Engineer: A phenylalanine sits in a glycine-rich loop of this target, a metalloprotease from Actinomadura, and both contacting helices of our 85-residue minibinder touch it.

The target sequence is MRRTGRRTSRGRRTAWGGDGAVKVTVVRSGGFAGIRRRGEADSATDPMLARLAGRVDLSSVPPPGRIPDQFVYEIDIDGRHATVGEAQLSGPLRELVHHVLATGQPGG

The starting binder is QPISAEDRRTFFRRLRRYIRRLMREAGDNPAALRALIRFGKRFFRRLARFNGNMSDAELIRLNREFRRLHREIQRLIERNRRRRQ

Computed backbone of the complex, before any changes:
């Protein structure tokens, strides 16, 4: 009695567009002391980055208001740029920014 | 993560300038001057504990404390002005 099990290959999982390649740069400036802080992260070495960046829509971010000594964040995701004040830093954007500044390369 | 030595020097230079500005705004208001002196003593004691290793998180927290102090001084100056009218 002979029975051959055959696995059927239906396609590649990459067809779902999960390229996931992303680079993020964050620069925090302003504040009382005017000290700049830079972080750079790349999904090639940072496994959480693609998911965090995927939740962010930079086109919906309002520009910073005039708040004395607030921190201002300049954010670049694969060439898409936005500037955000500390007062508007919330939700998925805050999580991304905090992650990149905490774990990313400091820029030196 | 500690800030760089150059950033630390910039922080102290700006701190001194900012405290001078707050002292000018306080003028001869005794309550505002006492608040500023008390803050300065507490702040410099904290700096001594850093031993040169001020983290980015400490910088963010200190920025909030300075904004709070500035508002407190403005409230004390405004209260004193109203009492004199």
């Amino acid at each position: 009695m002979r029975r051959t099990g055959r696995r059927t290959s239906r396609g590649r999982r990459t067809a779902w567009g999960g390229d996931g390649a992303v680079k993020v740069t964050v620069v925090r400036s302003g504040g009382f002391a005017g000290i700049r802080r830079r972080g750079e992260a790349d999904s090639a070495t940072d496994p959480m980055l693609a998911r965090l960046a995927g939740r962010v829509d930079l086109s919906s971010v309002p520009p910073p208001g005039r708040i004395p000594d607030q921190f201002v964040y300049e954010i670049d995701i694969d060439g898409r740029h936005a500037t955000v004040g500390e007062a508007q830093l919330s939700g998925p954007l805050r999580e991304l920014v905090h992650h990149v500044l905490a774990t990313g390369q400091p820029g030196g | 993560q500690p800030i760089s030595a150059e950033d630390r020097r910039t922080f102290f230079r700006r701190l001194r300038r900012y405290i001078r500005r707050l002292m000018r705004e306080a003028g001869d208001n005794p309550a505002a001057l006492r608040a500023l002196i008390r803050f300065g003593k507490r702040f410099f004691r904290r700096l001594a504990r850093f031993n040169g290793n001020m983290s980015d998180a400490e910088l963010i927290r200190l920025n909030r404390e300075f904004r709070r102090l500035h508002r407190e001084i403005q409230r004390l100056i405004e209260r004193n002005r109203r009492r004199r009218q």

What surrounds that ring?

Analyst: It is the target's Phe32, followed by Ala33 and, a little further on, Ile35. The site also includes Arg28, Arg37 and Phe71 on strands, Asp69 in another loop and Glu86 on a helix. All structures and binding effects here are model predictions, and experiments could disagree.

Engineer: Call the best design so far the template. I need a binder at least as good. Does the D7F mutant clear that bar?

Analyst: No, it is predicted to fall short. Asp7, in binder helix 1, rests against the target's Ile35. Phenylalanine might seem a natural partner, but the mutant has no reliable pose, so the cause is unclear.

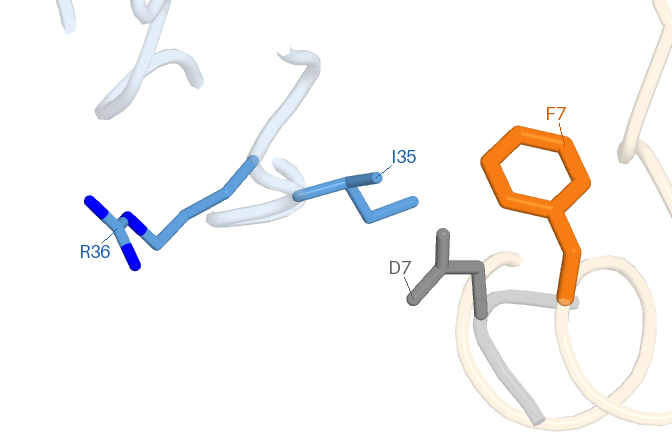
D7F near the target's Ile35 and Arg36, with the old side chain gray, the new one orange and target residues blue. Throughout, dashed lines are the polar contacts of just the one model drawn; the discussion ignores those that don't recur across predictions.

Engineer: How would binding shift with R67H?

Analyst: It would likely weaken, in the model. Arg67, in binder helix 3, lies against the target's Asp69 and forms a salt bridge with Glu86. Histidine is shorter and mostly neutral, but its placement is too uncertain to say what matters.

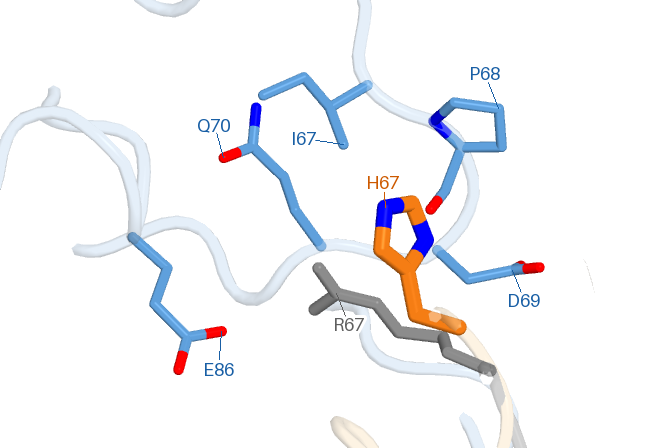
R67H near the target's Asp69 and Glu86.

Engineer: Does I60T enhance affinity?

Analyst: No, predicted affinity is diminished, with no dependable pose. Ile60, in helix 3, touches the target's Arg28 and Phe71. Threonine's hydroxyl may be unwelcome beside that aromatic ring.

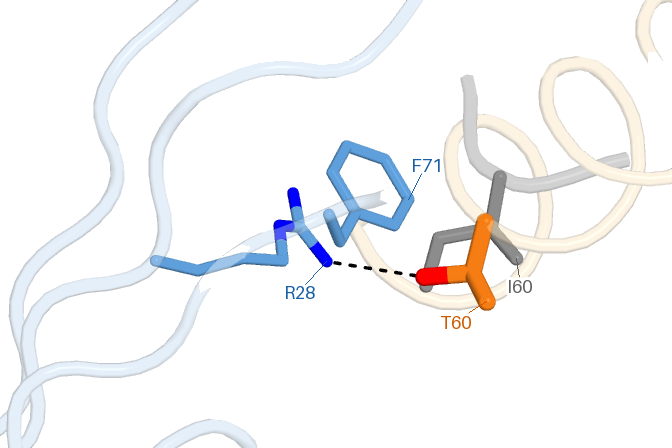
I60T with the target's Arg28 and Phe71.

Engineer: With D56G, is binding tightened or loosened?

Analyst: Loosened, by the look of the prediction, and the pose is again uncertain. Asp56 pairs with the target's Arg28 and Arg37. Glycine removes that charge and may also destabilize helix 3.

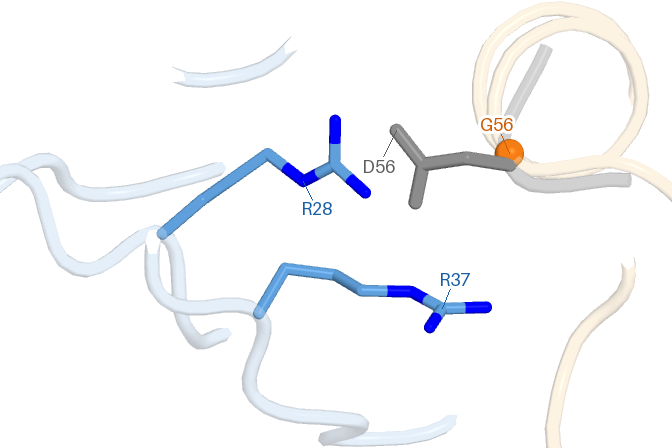
D56G with the target's Arg28 and Arg37.

Engineer: Does H70R at least match the template?

Analyst: Yes, it is predicted to surpass it by far, and becomes the template. His70, in helix 3, has no lasting contact, whereas arginine forms a salt bridge with the target's Asp69. The binder's Tyr18 also gains a hydrogen bond to Asp69, and Arg67 one to the target's Pro68 backbone, though Phe11 leaves Ala33. A long, positive side chain apparently helps secure this acidic loop.

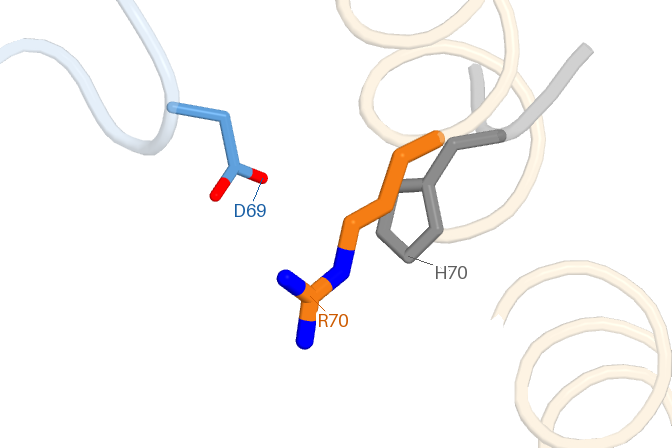
H70R with the target's Asp69.

Engineer: What would I60V do to binding?

Analyst: It is expected to strengthen it, so valine is carried forward. It keeps the target's Phe71 and lets go of Arg28, while hydrogen bonds around Asp69 rearrange. Valine resembles threonine in shape but lacks the hydroxyl, suggesting a small nonpolar group suits this spot, although threonine was tried on an earlier template.

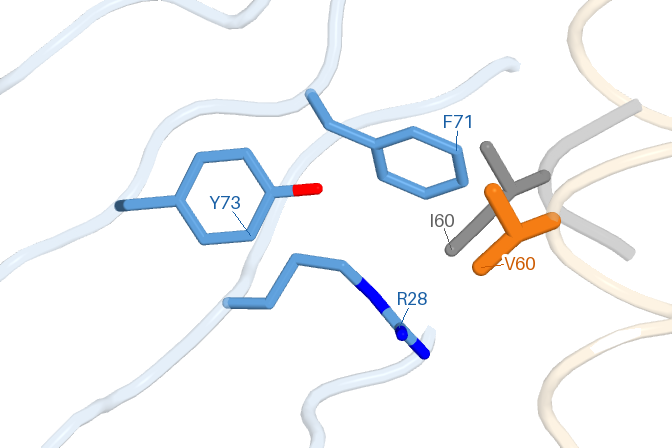
I60V with the target's Arg28, Phe71 and Tyr73.

Engineer: Does R14E/L59R/R70A raise affinity?

Analyst: No, computed affinity drops. At binder position 14, glutamate loses arginine's hydrogen bond to the target's Ala33 backbone. Arg59 gives up leucine's contact with the target's Phe71 and brings positive charge near Arg28. Ala70 loses the Asp69 salt bridge. Any of these could contribute.

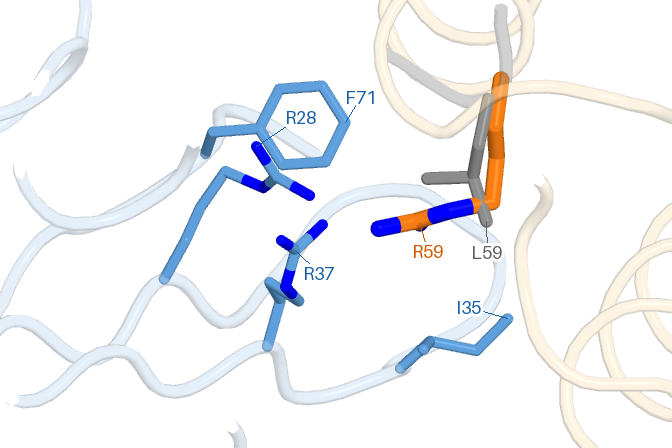
L59R with the target's Arg28, Ile35 and Phe71.

Engineer: Is binding tighter or looser with L15S/R64K/R67P?

Analyst: Looser, as modelled. Ser15 still touches the target's Phe32, and Lys64 preserves arginine's salt bridge to Glu86. Pro67 loses its own Glu86 bridge and its hydrogen bond to the Asp69 backbone, only grazing that loop. Proline may distort helix 3 and serine offers less nonpolar surface than leucine, but their effects aren't separated.

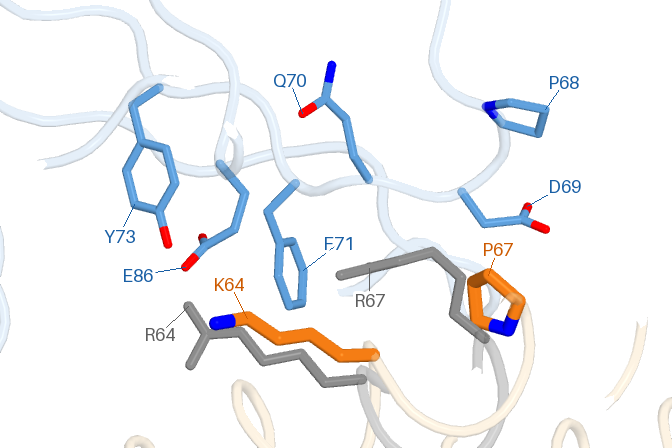
R67P and R64K near the target's Pro68, Asp69 and Glu86.

Engineer: Is Y18R at least as good as the template?

Analyst: Yes, it is predicted to match it, so the template stays. Tyr18, in helix 1, touches the target's Phe32 and hydrogen-bonds to Asp69. Arginine keeps Phe32 and forms a salt bridge with Asp69, seemingly an even trade.

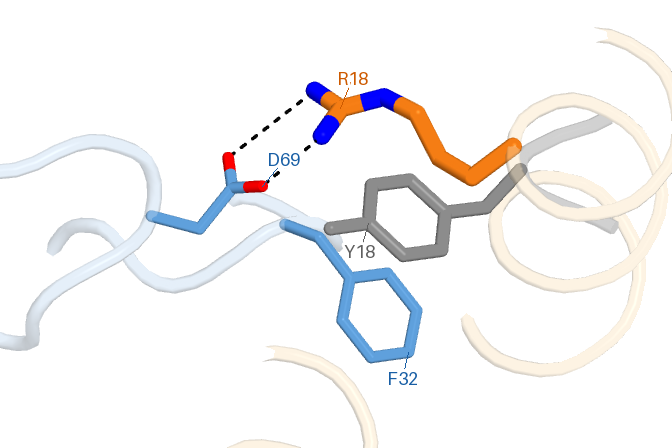
Y18R with the target's Phe32 and Asp69.

Engineer: How would binding respond to D28G?

Analyst: It is not expected to shift, and we keep aspartate. The binder's Asp28 sits in a loop, and neither it nor glycine makes steady contact with the target.

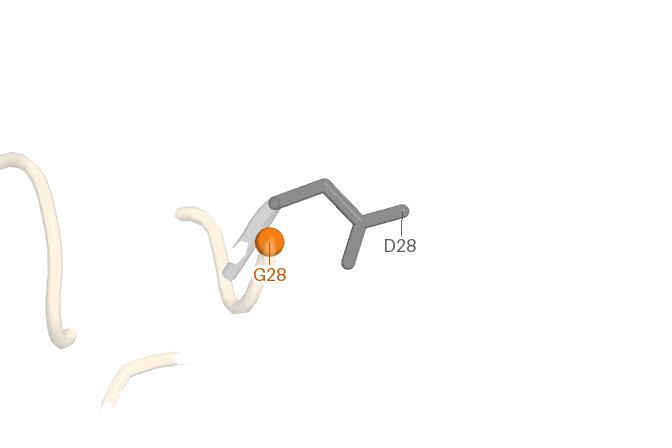
D28G, with no target residue close enough to draw.

Engineer: Does R14L/D56R/L59Y improve affinity?

Analyst: No, predicted affinity falls sharply, and no credible pose emerges. Leu14 cannot make arginine's side-chain hydrogen bond to the target's Ala33, and Tyr59 adds bulk where leucine meets Ile35 and Phe71. Arg56 reverses the charge facing the target's Arg28 and Arg37. Repulsion is plausible, but no substitution can be blamed alone.

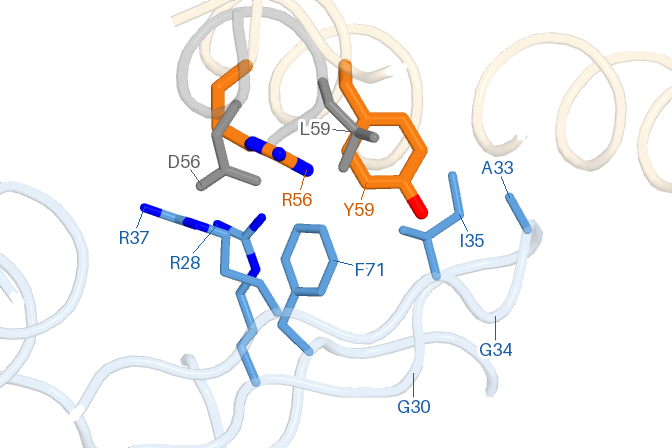
L59Y and D56R near the target's Arg28, Ile35, Arg37 and Phe71.

Engineer: Does D7E/F11V/Y18R tighten or loosen binding?

Analyst: It tightens it, going by the prediction, and all three enter the template. The longer Glu7 keeps the target's Ile35 and reaches Arg37 for a salt bridge. Val11 loses phenylalanine's Ile35 contact but keeps Phe32, which the binder's Arg14 and Leu62 now touch too. Arg18 pairs with the target's Asp69. Since Y18R alone is neutral, the gain probably involves one or both of the others.

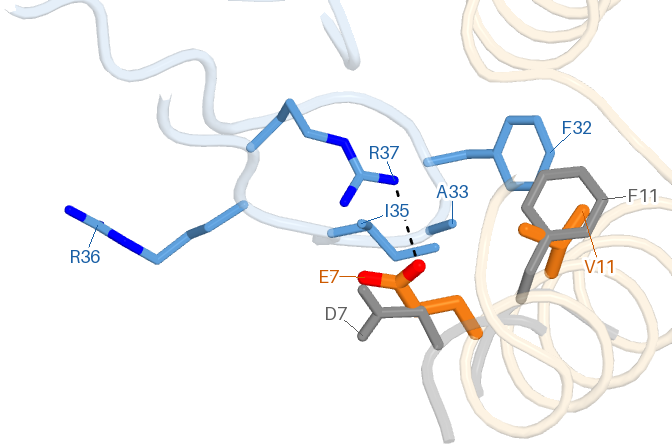
F11V and D7E with the target's Phe32, Ile35 and Arg37.

Engineer: Does R18L hold up against this template?

Analyst: Yes, it comes out about level in the model, and arginine stays. Leucine loses the salt bridge to the target's Asp69 but still touches Phe32. Tyrosine, arginine and leucine all share that contact, so it may matter more here than charge.

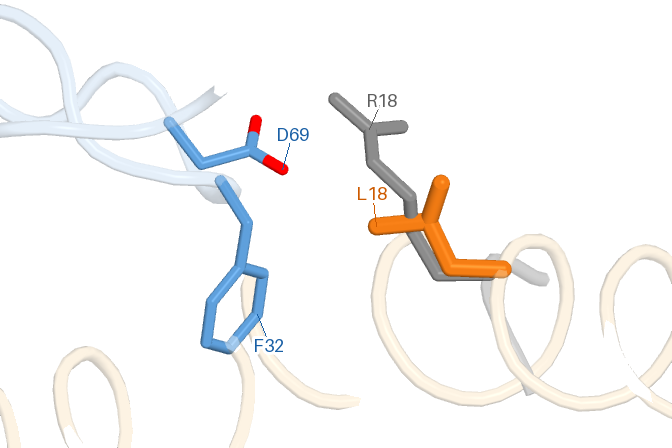
R18L with the target's Phe32 and Asp69.

Engineer: How would L15N affect binding?

Analyst: It is predicted to weaken it greatly, leaving no trustworthy pose. Leu15, in helix 1, presses against the target's Phe32. A polar amide probably suits that ring poorly, which also fits the setback in the mutant containing Ser15.

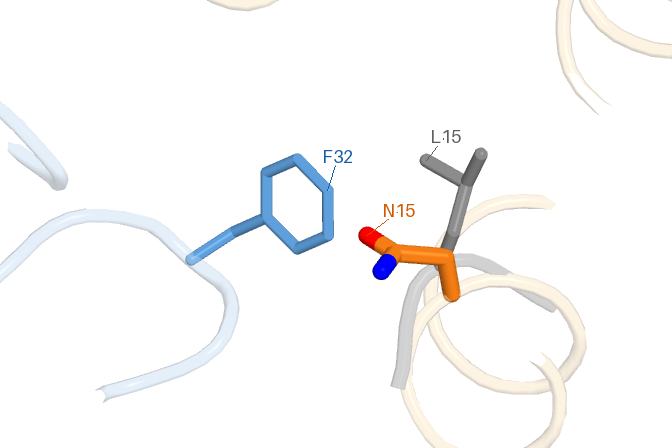
L15N overlaid on the template's pose, beside the target's Phe32.

Engineer: Does R67V show enhanced affinity?

Analyst: Yes, computed affinity is enhanced, making this the template. Valine gives up the target's Gln70 and the Glu86 salt bridge but stays against Asp69. The binder's Val11 gains contact with Ala33, and Leu59 with Phe71. So that bridge is dispensable here, and a compact side chain may let the helices seat better.

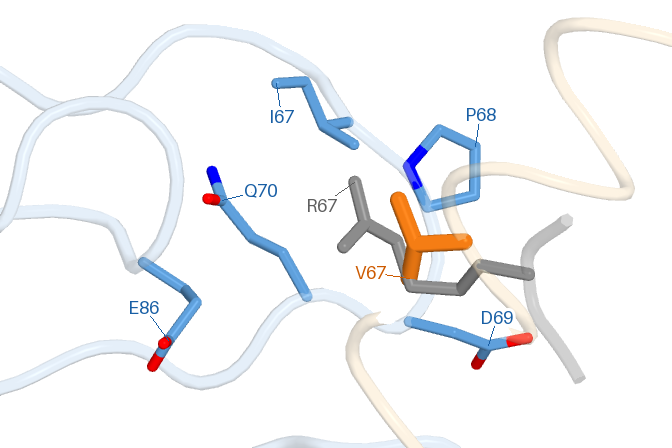
R67V near the target's Asp69, Gln70 and Glu86.

Engineer: With V67N, is binding tightened or loosened?

Analyst: Loosened, the model suggests, so valine stays. Asparagine adds a hydrogen bond to the target's Asp69 backbone, yet the contacts just gained by the binder's Val11 and Leu59 vanish. Small size alone is apparently not enough, and an extra hydrogen bond need not offset lost packing.

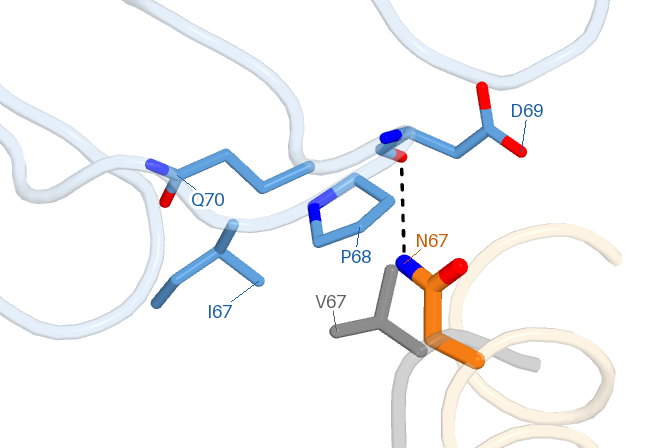
V67N beside the target's Pro68 and Asp69.

Engineer: Which design comes out best overall?

Analyst: The one carrying D7E/F11V/Y18R/I60V/R67V/H70R. It is predicted to bind far better than the start, with a confidently modelled interface.

Its sequence is QPISAEERRTVFRRLRRRIRRLMREAGDNPAALRALIRFGKRFFRRLARFNGNMSDAELVRLNREFVRLRREIQRLIERNRRRRQ

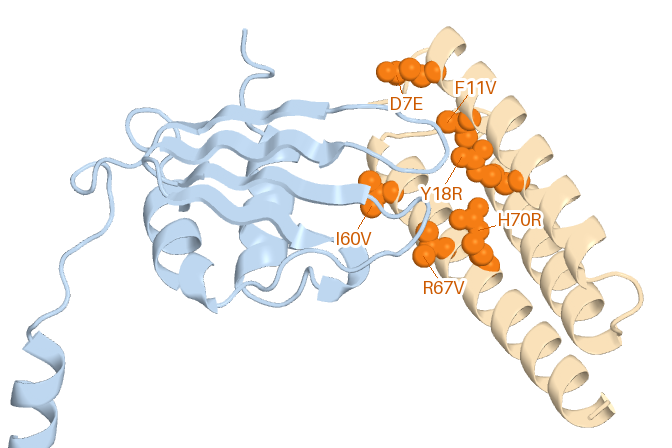
The final complex, with the target pale blue, the binder pale orange and side chains that differ from the start as orange spheres.

Engineer: What does this target want from a binder?

Analyst: The predictions favor enclosing its Phe32 with the binder's nonpolar Val11, Leu15, Leu62 and Phe66, joined by Arg14 and a tolerant position 18. The binder's Asn63 hydrogen-bonds to the target's backbone at Phe32 and Asp69, though it is never varied. Leu59 and Val60 cover the target's Phe71, and valine does well at 67 beside Asp69.

Around that core they favor complementary charges: acids at binder positions 7 and 56 for the target's Arg37 and Arg28, arginine at 70 for Asp69, and a basic residue at 64 for Glu86. They disfavor polar replacements at binder positions 15 and 60, phenylalanine at 7, glycine at 56, and histidine or asparagine at 67. Proline at 67 and positive charge at 56 or 59 also look risky, though that evidence comes only from combined substitutions.